# Side-chain changes in a minibinder against a CGNR zinc finger protein

The target is a zinc finger CGNR domain-containing protein from Actinomycetes.

Target sequence: MASGGTRIQRLRFDTGATWLDLVATVGDAYGETPVERLRDTARLREWLDAEGLLPEHGPDDDDLVRARELRESLRGLALATLRGNPWPPGDVARVNEHLRADEPLELRDGQSGPRTRPPATTRAALARVARQAAQHLTGPEGGMLGACPARDCGMLFLDPTGRRVWCAAEICGVRHRVREHRRRRRAAG

Starting binder sequence: MKFKKKKDLTKKERYRLEYLKEDLSEAVKEFEKDIKKYGADADDKSFLKDLKHKIRAIERILN

All structures and binding outcomes here are computer predictions, not measurements.

Trial 1. Set against the starting design, F3Y+L20I is predicted to bind much more tightly. Binder position 3 lies in a loop and makes no lasting target contact with either ring. In helix 1, L20 rests against the target's E170, whereas I20 meets both E170 and I171, and the binder's Y19 gains a hydrogen bond to target R37. The branched isoleucine plausibly fits this surface better, although the changes are not tested separately. Both enter the running best.

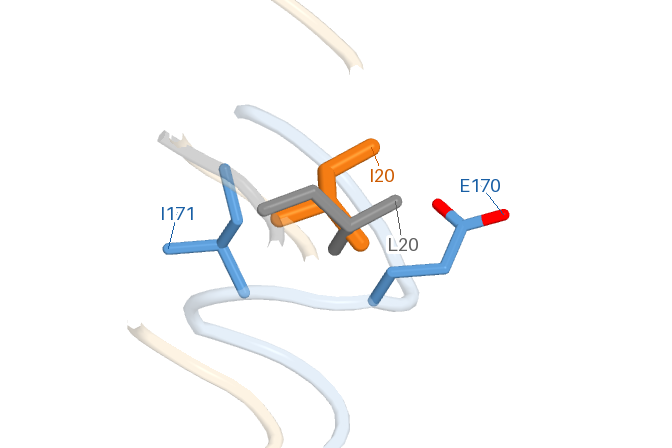
L20I is shown beside target E170 and I171, with the old side chain in gray, the new one in orange and target residues in blue. Each close-up shows one of several predicted models, with close polar atoms joined by dashes; only those that persist from model to model count as bonds in the text.

Trial 2. Given I20F, the variant is expected to fall far short of the running best. The model can no longer place the binder reliably, so there are no new contacts to read. The space beside target E170 and I171, which accepts leucine or isoleucine, may be too tight for an aromatic ring. I20 stays.

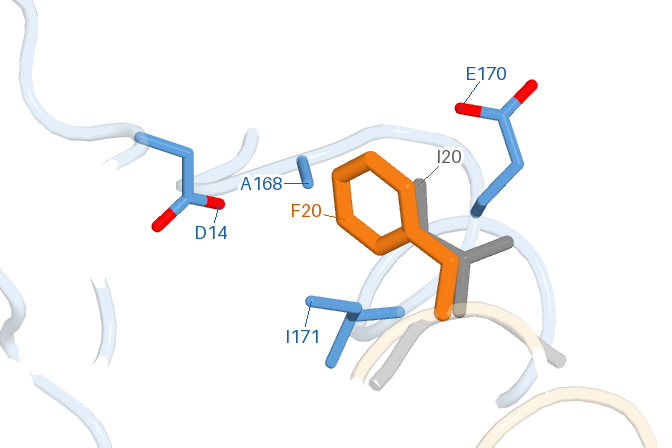
I20F is shown with target D14, E170 and I171.

Trial 3. With Y15R+I20A, binding is likely much looser than in the running best, and the pose is again uncertain. In helix 1, Y15 normally lies against target L11, F13 and E46 and hydrogen-bonds to E46. Arginine gives up that aromatic ring, while alanine removes most of the side chain that meets target E170 and I171. Either loss could be responsible, and neither change is kept.

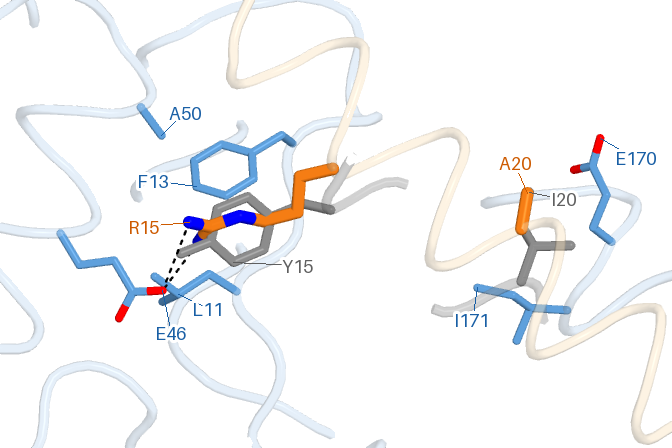
Y15R+I20A is shown with target L11, F13, E46, E170 and I171.

Trial 4. Against the target, the L24F form is predicted to perform far worse than the running best. L24, in helix 1, touches target V174, and the larger F24 reaches E170 as well. However, the binder's F47 loses its own hold on V174. The new ring may crowd out its neighbour, a cost that added polar contacts from binder D41 and D44 apparently do not repay. L24 stays.

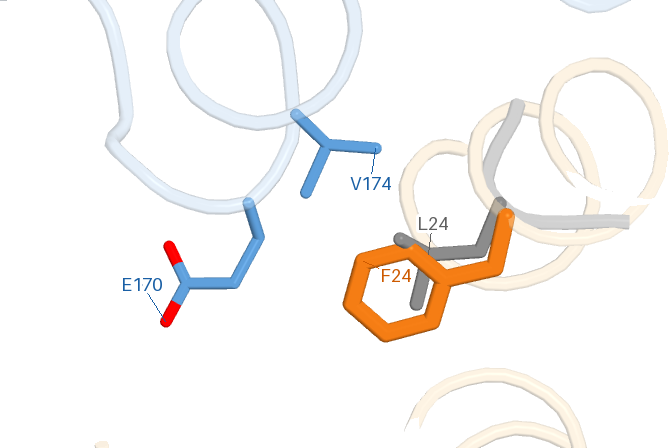
L24F is shown with target E170 and V174.

Trial 5. From what the model says, E30L likely has little effect on binding. In helix 1, E30 forms salt bridges with target R175 and R182 and leans on V178, whereas L30 only grazes R182. Further back along the helix, some contacts are lost and others form with target I8. Either these shifts compensate or the salt bridges are worth little, as is common for charge pairs exposed to water. E30 stays.

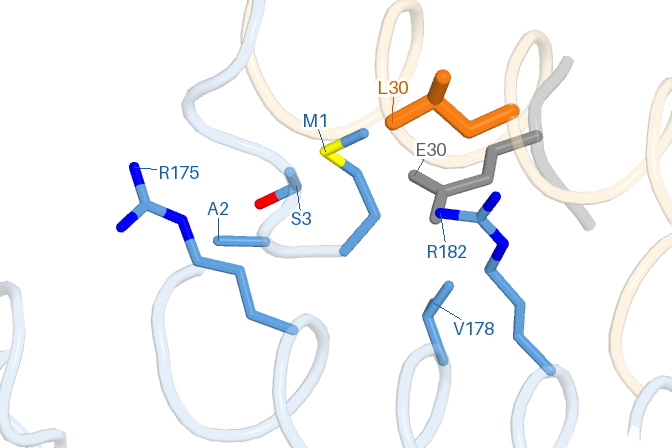
E30L is shown with target R175, V178 and R182.

Trial 6. What I35V produces is essentially unaltered predicted binding. Both side chains, late in helix 1, merely brush target H181, so removing a methyl group at this margin seems to cost nothing. The running best keeps I35.

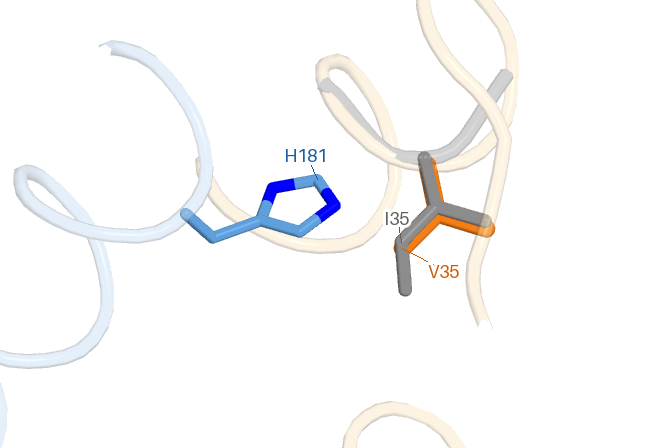
I35V is shown with target H181.

Trial 7. The K54R variant, set against the running best, is predicted to bind more weakly. K54, in helix 2, lies against target E170, while R54 only skims E170 and V174. The binder also loses the salt bridge from D44 to target R177 and the contact from F47 to V174, despite small gains elsewhere. Since the charge is unchanged, the bulkier arginine tip may be unsettling helix 2. The change is dropped.

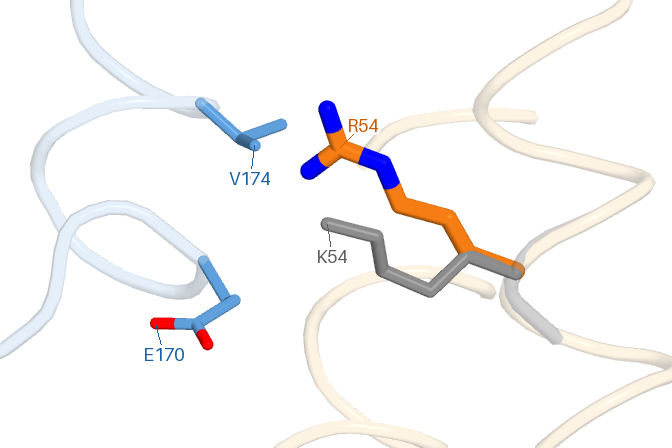
K54R is shown with target E170 and V174.

Trial 8. Given E18T, the variant is expected to roughly equal the running best. This helix 1 residue touches target R10 in both forms. The glutamate makes no salt bridge there, which may be why a short, neutral side chain serves as well. E18 stays.

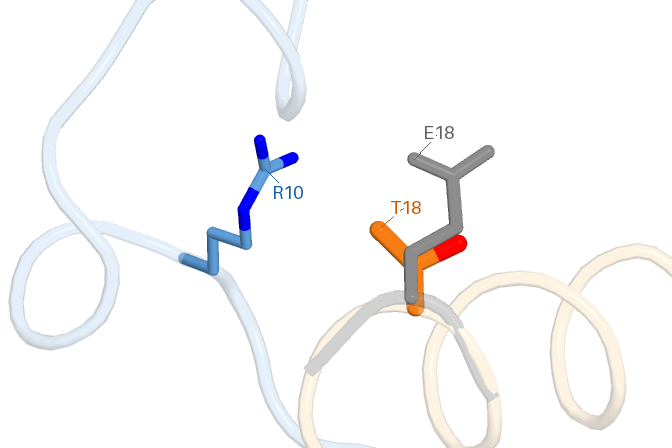
E18T is shown with target R10.

Trial 9. With D34N+K54E, binding is likely tighter than in the running best. In helix 1, N34 keeps the contact with target R182 but gives up the salt bridge that D34 makes. In helix 2, E54 puts a negative charge close to target E170, which would ordinarily repel it. These contacts do not explain the gain, and neither change can be credited alone. Both are carried forward.

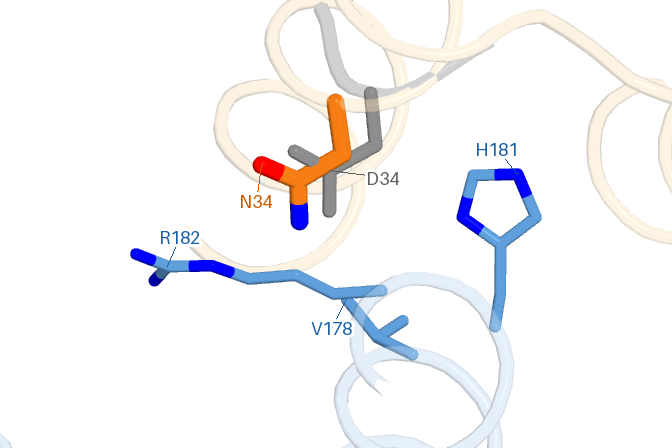
D34N is shown with target V178, H181 and R182.

Trial 10. Against the target, the Y15N form is predicted to perform worse than the running best. N15 hydrogen-bonds to the backbone of target L11, but the tyrosine's packing against L11, F13 and E46 is gone, along with its hydrogen bond to E46. The binder's K12 also loses its salt bridge to target D21. In line with trial 3, this patch appears to favor a broad ring over a polar side chain. Y15 stays.

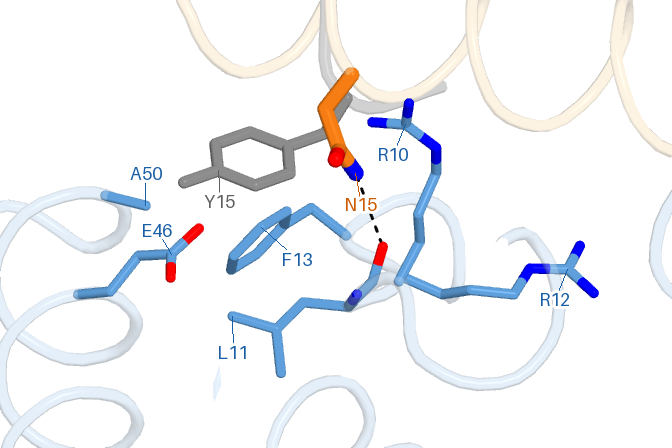
Y15N is shown with target L11, F13 and E46.

Trial 11. From what the model says, R16K+F47P likely diminishes binding greatly, and no dependable pose emerges. R16, in helix 1, forms a salt bridge with target E170, which lysine could in principle preserve. F47, in helix 2, covers target V174 and R177. Proline removes that ring and tends to break helices, making it the likelier cause, although the trial does not separate the two. Both changes are dropped.

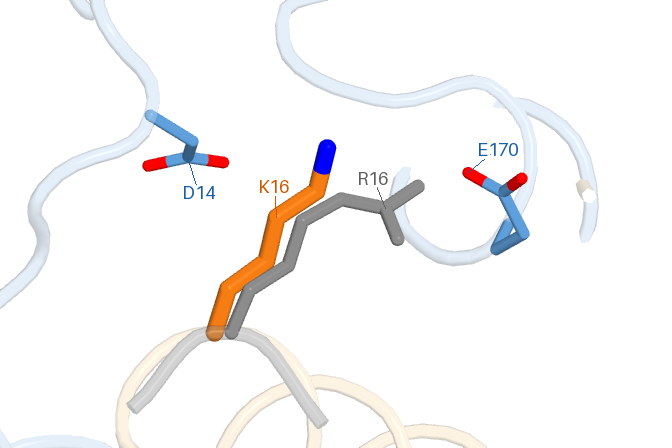
R16K is shown with target D14 and E170.

Trial 12. What Y19Q+A27I produces is much weaker predicted binding. Both positions lie in helix 1. Y19 nestles among target I8, R10, R12, R37 and I171 and hydrogen-bonds to R37, whereas Q19 retains only R12. I27 presses on target V174, R175 and V178, where alanine makes only light contact, and the binder's D23 loses its salt bridge to R175. The missing tyrosine is a natural suspect, but crowding by I27 may contribute. Neither change is kept.

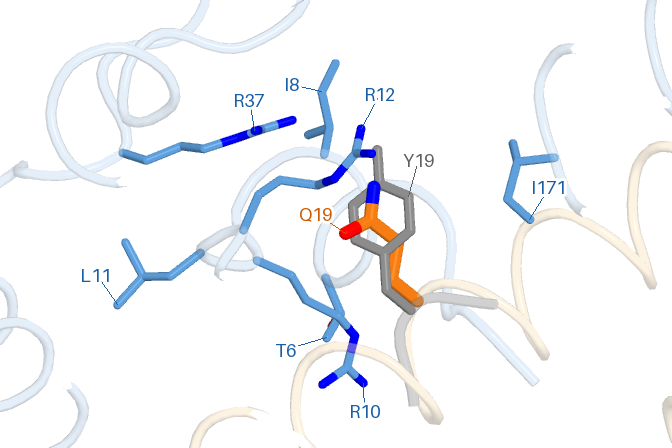
Y19Q is shown with target I8, R10, R12, R37 and I171.

Trial 13. The K11M+D41E variant, set against the running best, is predicted to bind more weakly. In helix 1, M11 trades a salt bridge to target D49 for contact with A50. In the loop between the helices, the longer E41 reaches target H181 and R185 and pairs with R184, where D41 scarcely meets R185. Meanwhile, binder Y38 lets go of target R182, and F47 of V174. The new loop contacts may come at the expense of the surrounding fit, or the lost lysine may matter more. Both changes are dropped.

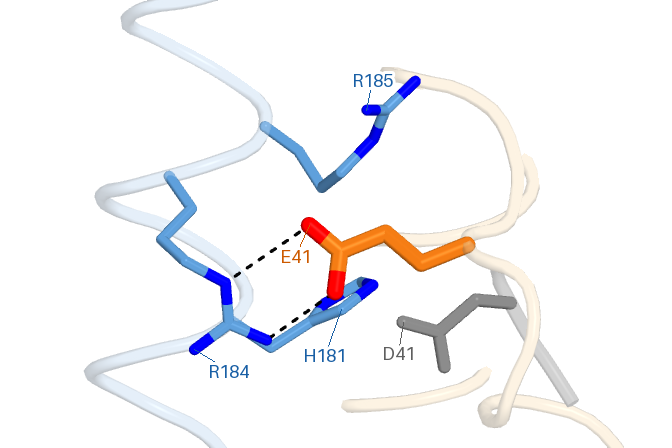
D41E is shown with target H181, R184 and R185.

Trial 14. Given F47L, the variant is expected to fall far short of the running best. Leucine still touches target R177 but no longer reaches V174, and new contacts from binder E22, N34 and D44 do not rescue it. Because leucine suits a helix, this result suggests that the ring's size and shape matter in their own right, which also fits trial 11. F47 stays.

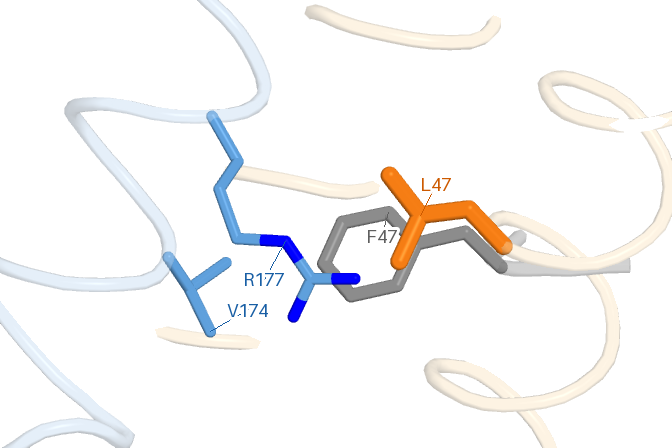
F47L is shown with target V174 and R177.

Trial 15. With D23S, binding is likely tighter than in the running best. In helix 1, D23 touches target I8 and forms a salt bridge with R175, while S23 sits against I171. The binder's E22 gains a hydrogen bond to the backbone of target R7, and E26 settles against R7 too. A small, neutral residue may let the helix seat better and spare the cost of stripping water from a carboxylate near I171. S23 joins the running best.

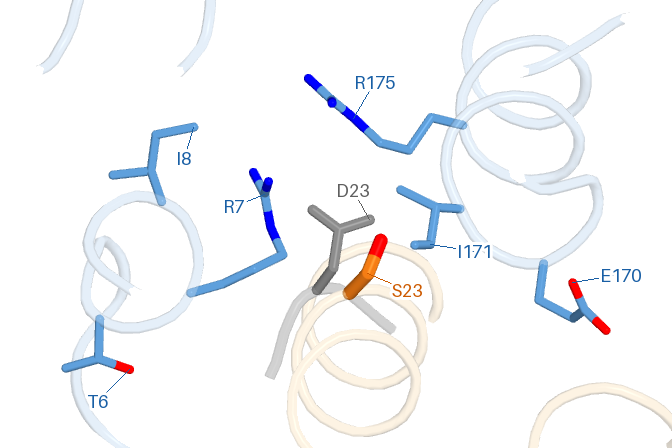
D23S is shown with target R7, I8, I171 and R175.

Trial 16. Against the target, the T10N+F31L form is predicted to perform about on a par with the running best. Binder position 10, in a loop, has no persistent target contact in either form. In helix 1, L31 meets target V178 and H181 just as F31 does, so a ring seems optional here. Binder R16 moves from target E170 to D14, and F47 from V174 to V178, with no evident net cost. Neither change is kept.

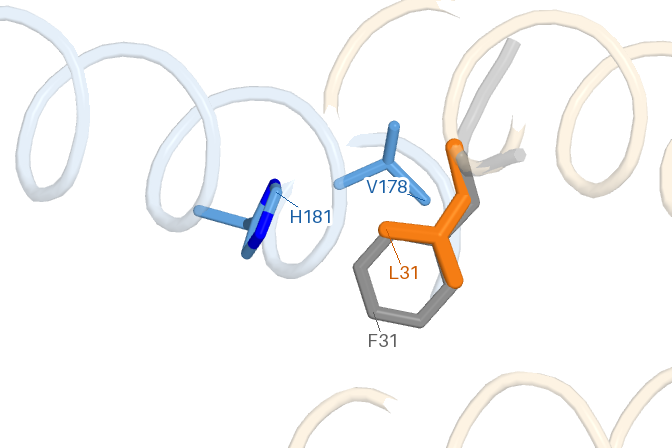
F31L is shown with target V178 and H181.

The best design overall comes from trial 15 and carries F3Y+L20I+D23S+D34N+K54E. Its modelled interface is confident, and it is predicted to bind far better than the starting design.

Final binder sequence: MKYKKKKDLTKKERYRLEYIKESLSEAVKEFEKNIKKYGADADDKSFLKDLKHEIRAIERILN

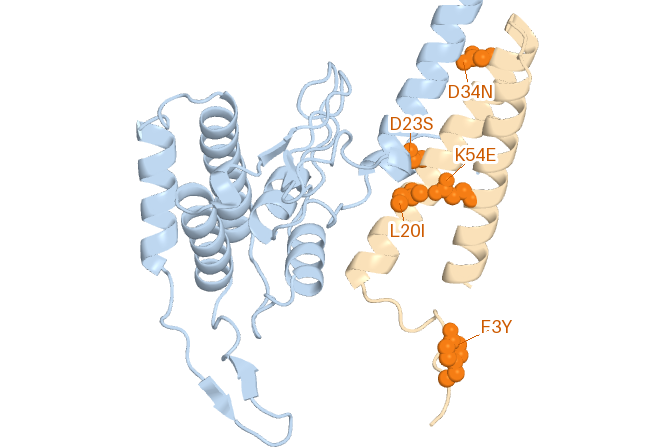
The final complex is shown with the target in pale blue, the binder in pale orange and the side chains that differ from the start as orange spheres.

The predictions favor a binder whose interface rests on well-fitted aromatic and aliphatic side chains. Single changes support tyrosine at binder position 15, against target L11, F13 and E46, and phenylalanine at 47, against target V174 and R177. Tyrosine also appears preferred at 19, near target R12, R37 and I171, although that evidence comes from a paired change. Positions 20 and 24 call for medium-sized aliphatic residues, with isoleucine beside target I171 and leucine beside V174. Position 23 does better with a small, neutral serine than with aspartate.

Position 31 accepts either phenylalanine or leucine, and positions 18, 30 and 35 tolerate the replacements tried. N34 and E54 are favored as a pair, for reasons the contacts leave open. The predictions argue against phenylalanine at 20 or 24, arginine at 54, and removal of the rings at 15 and 47, and probably at 19. They also caution against judging a design by its salt bridges, since some are given up here while predicted binding holds or improves.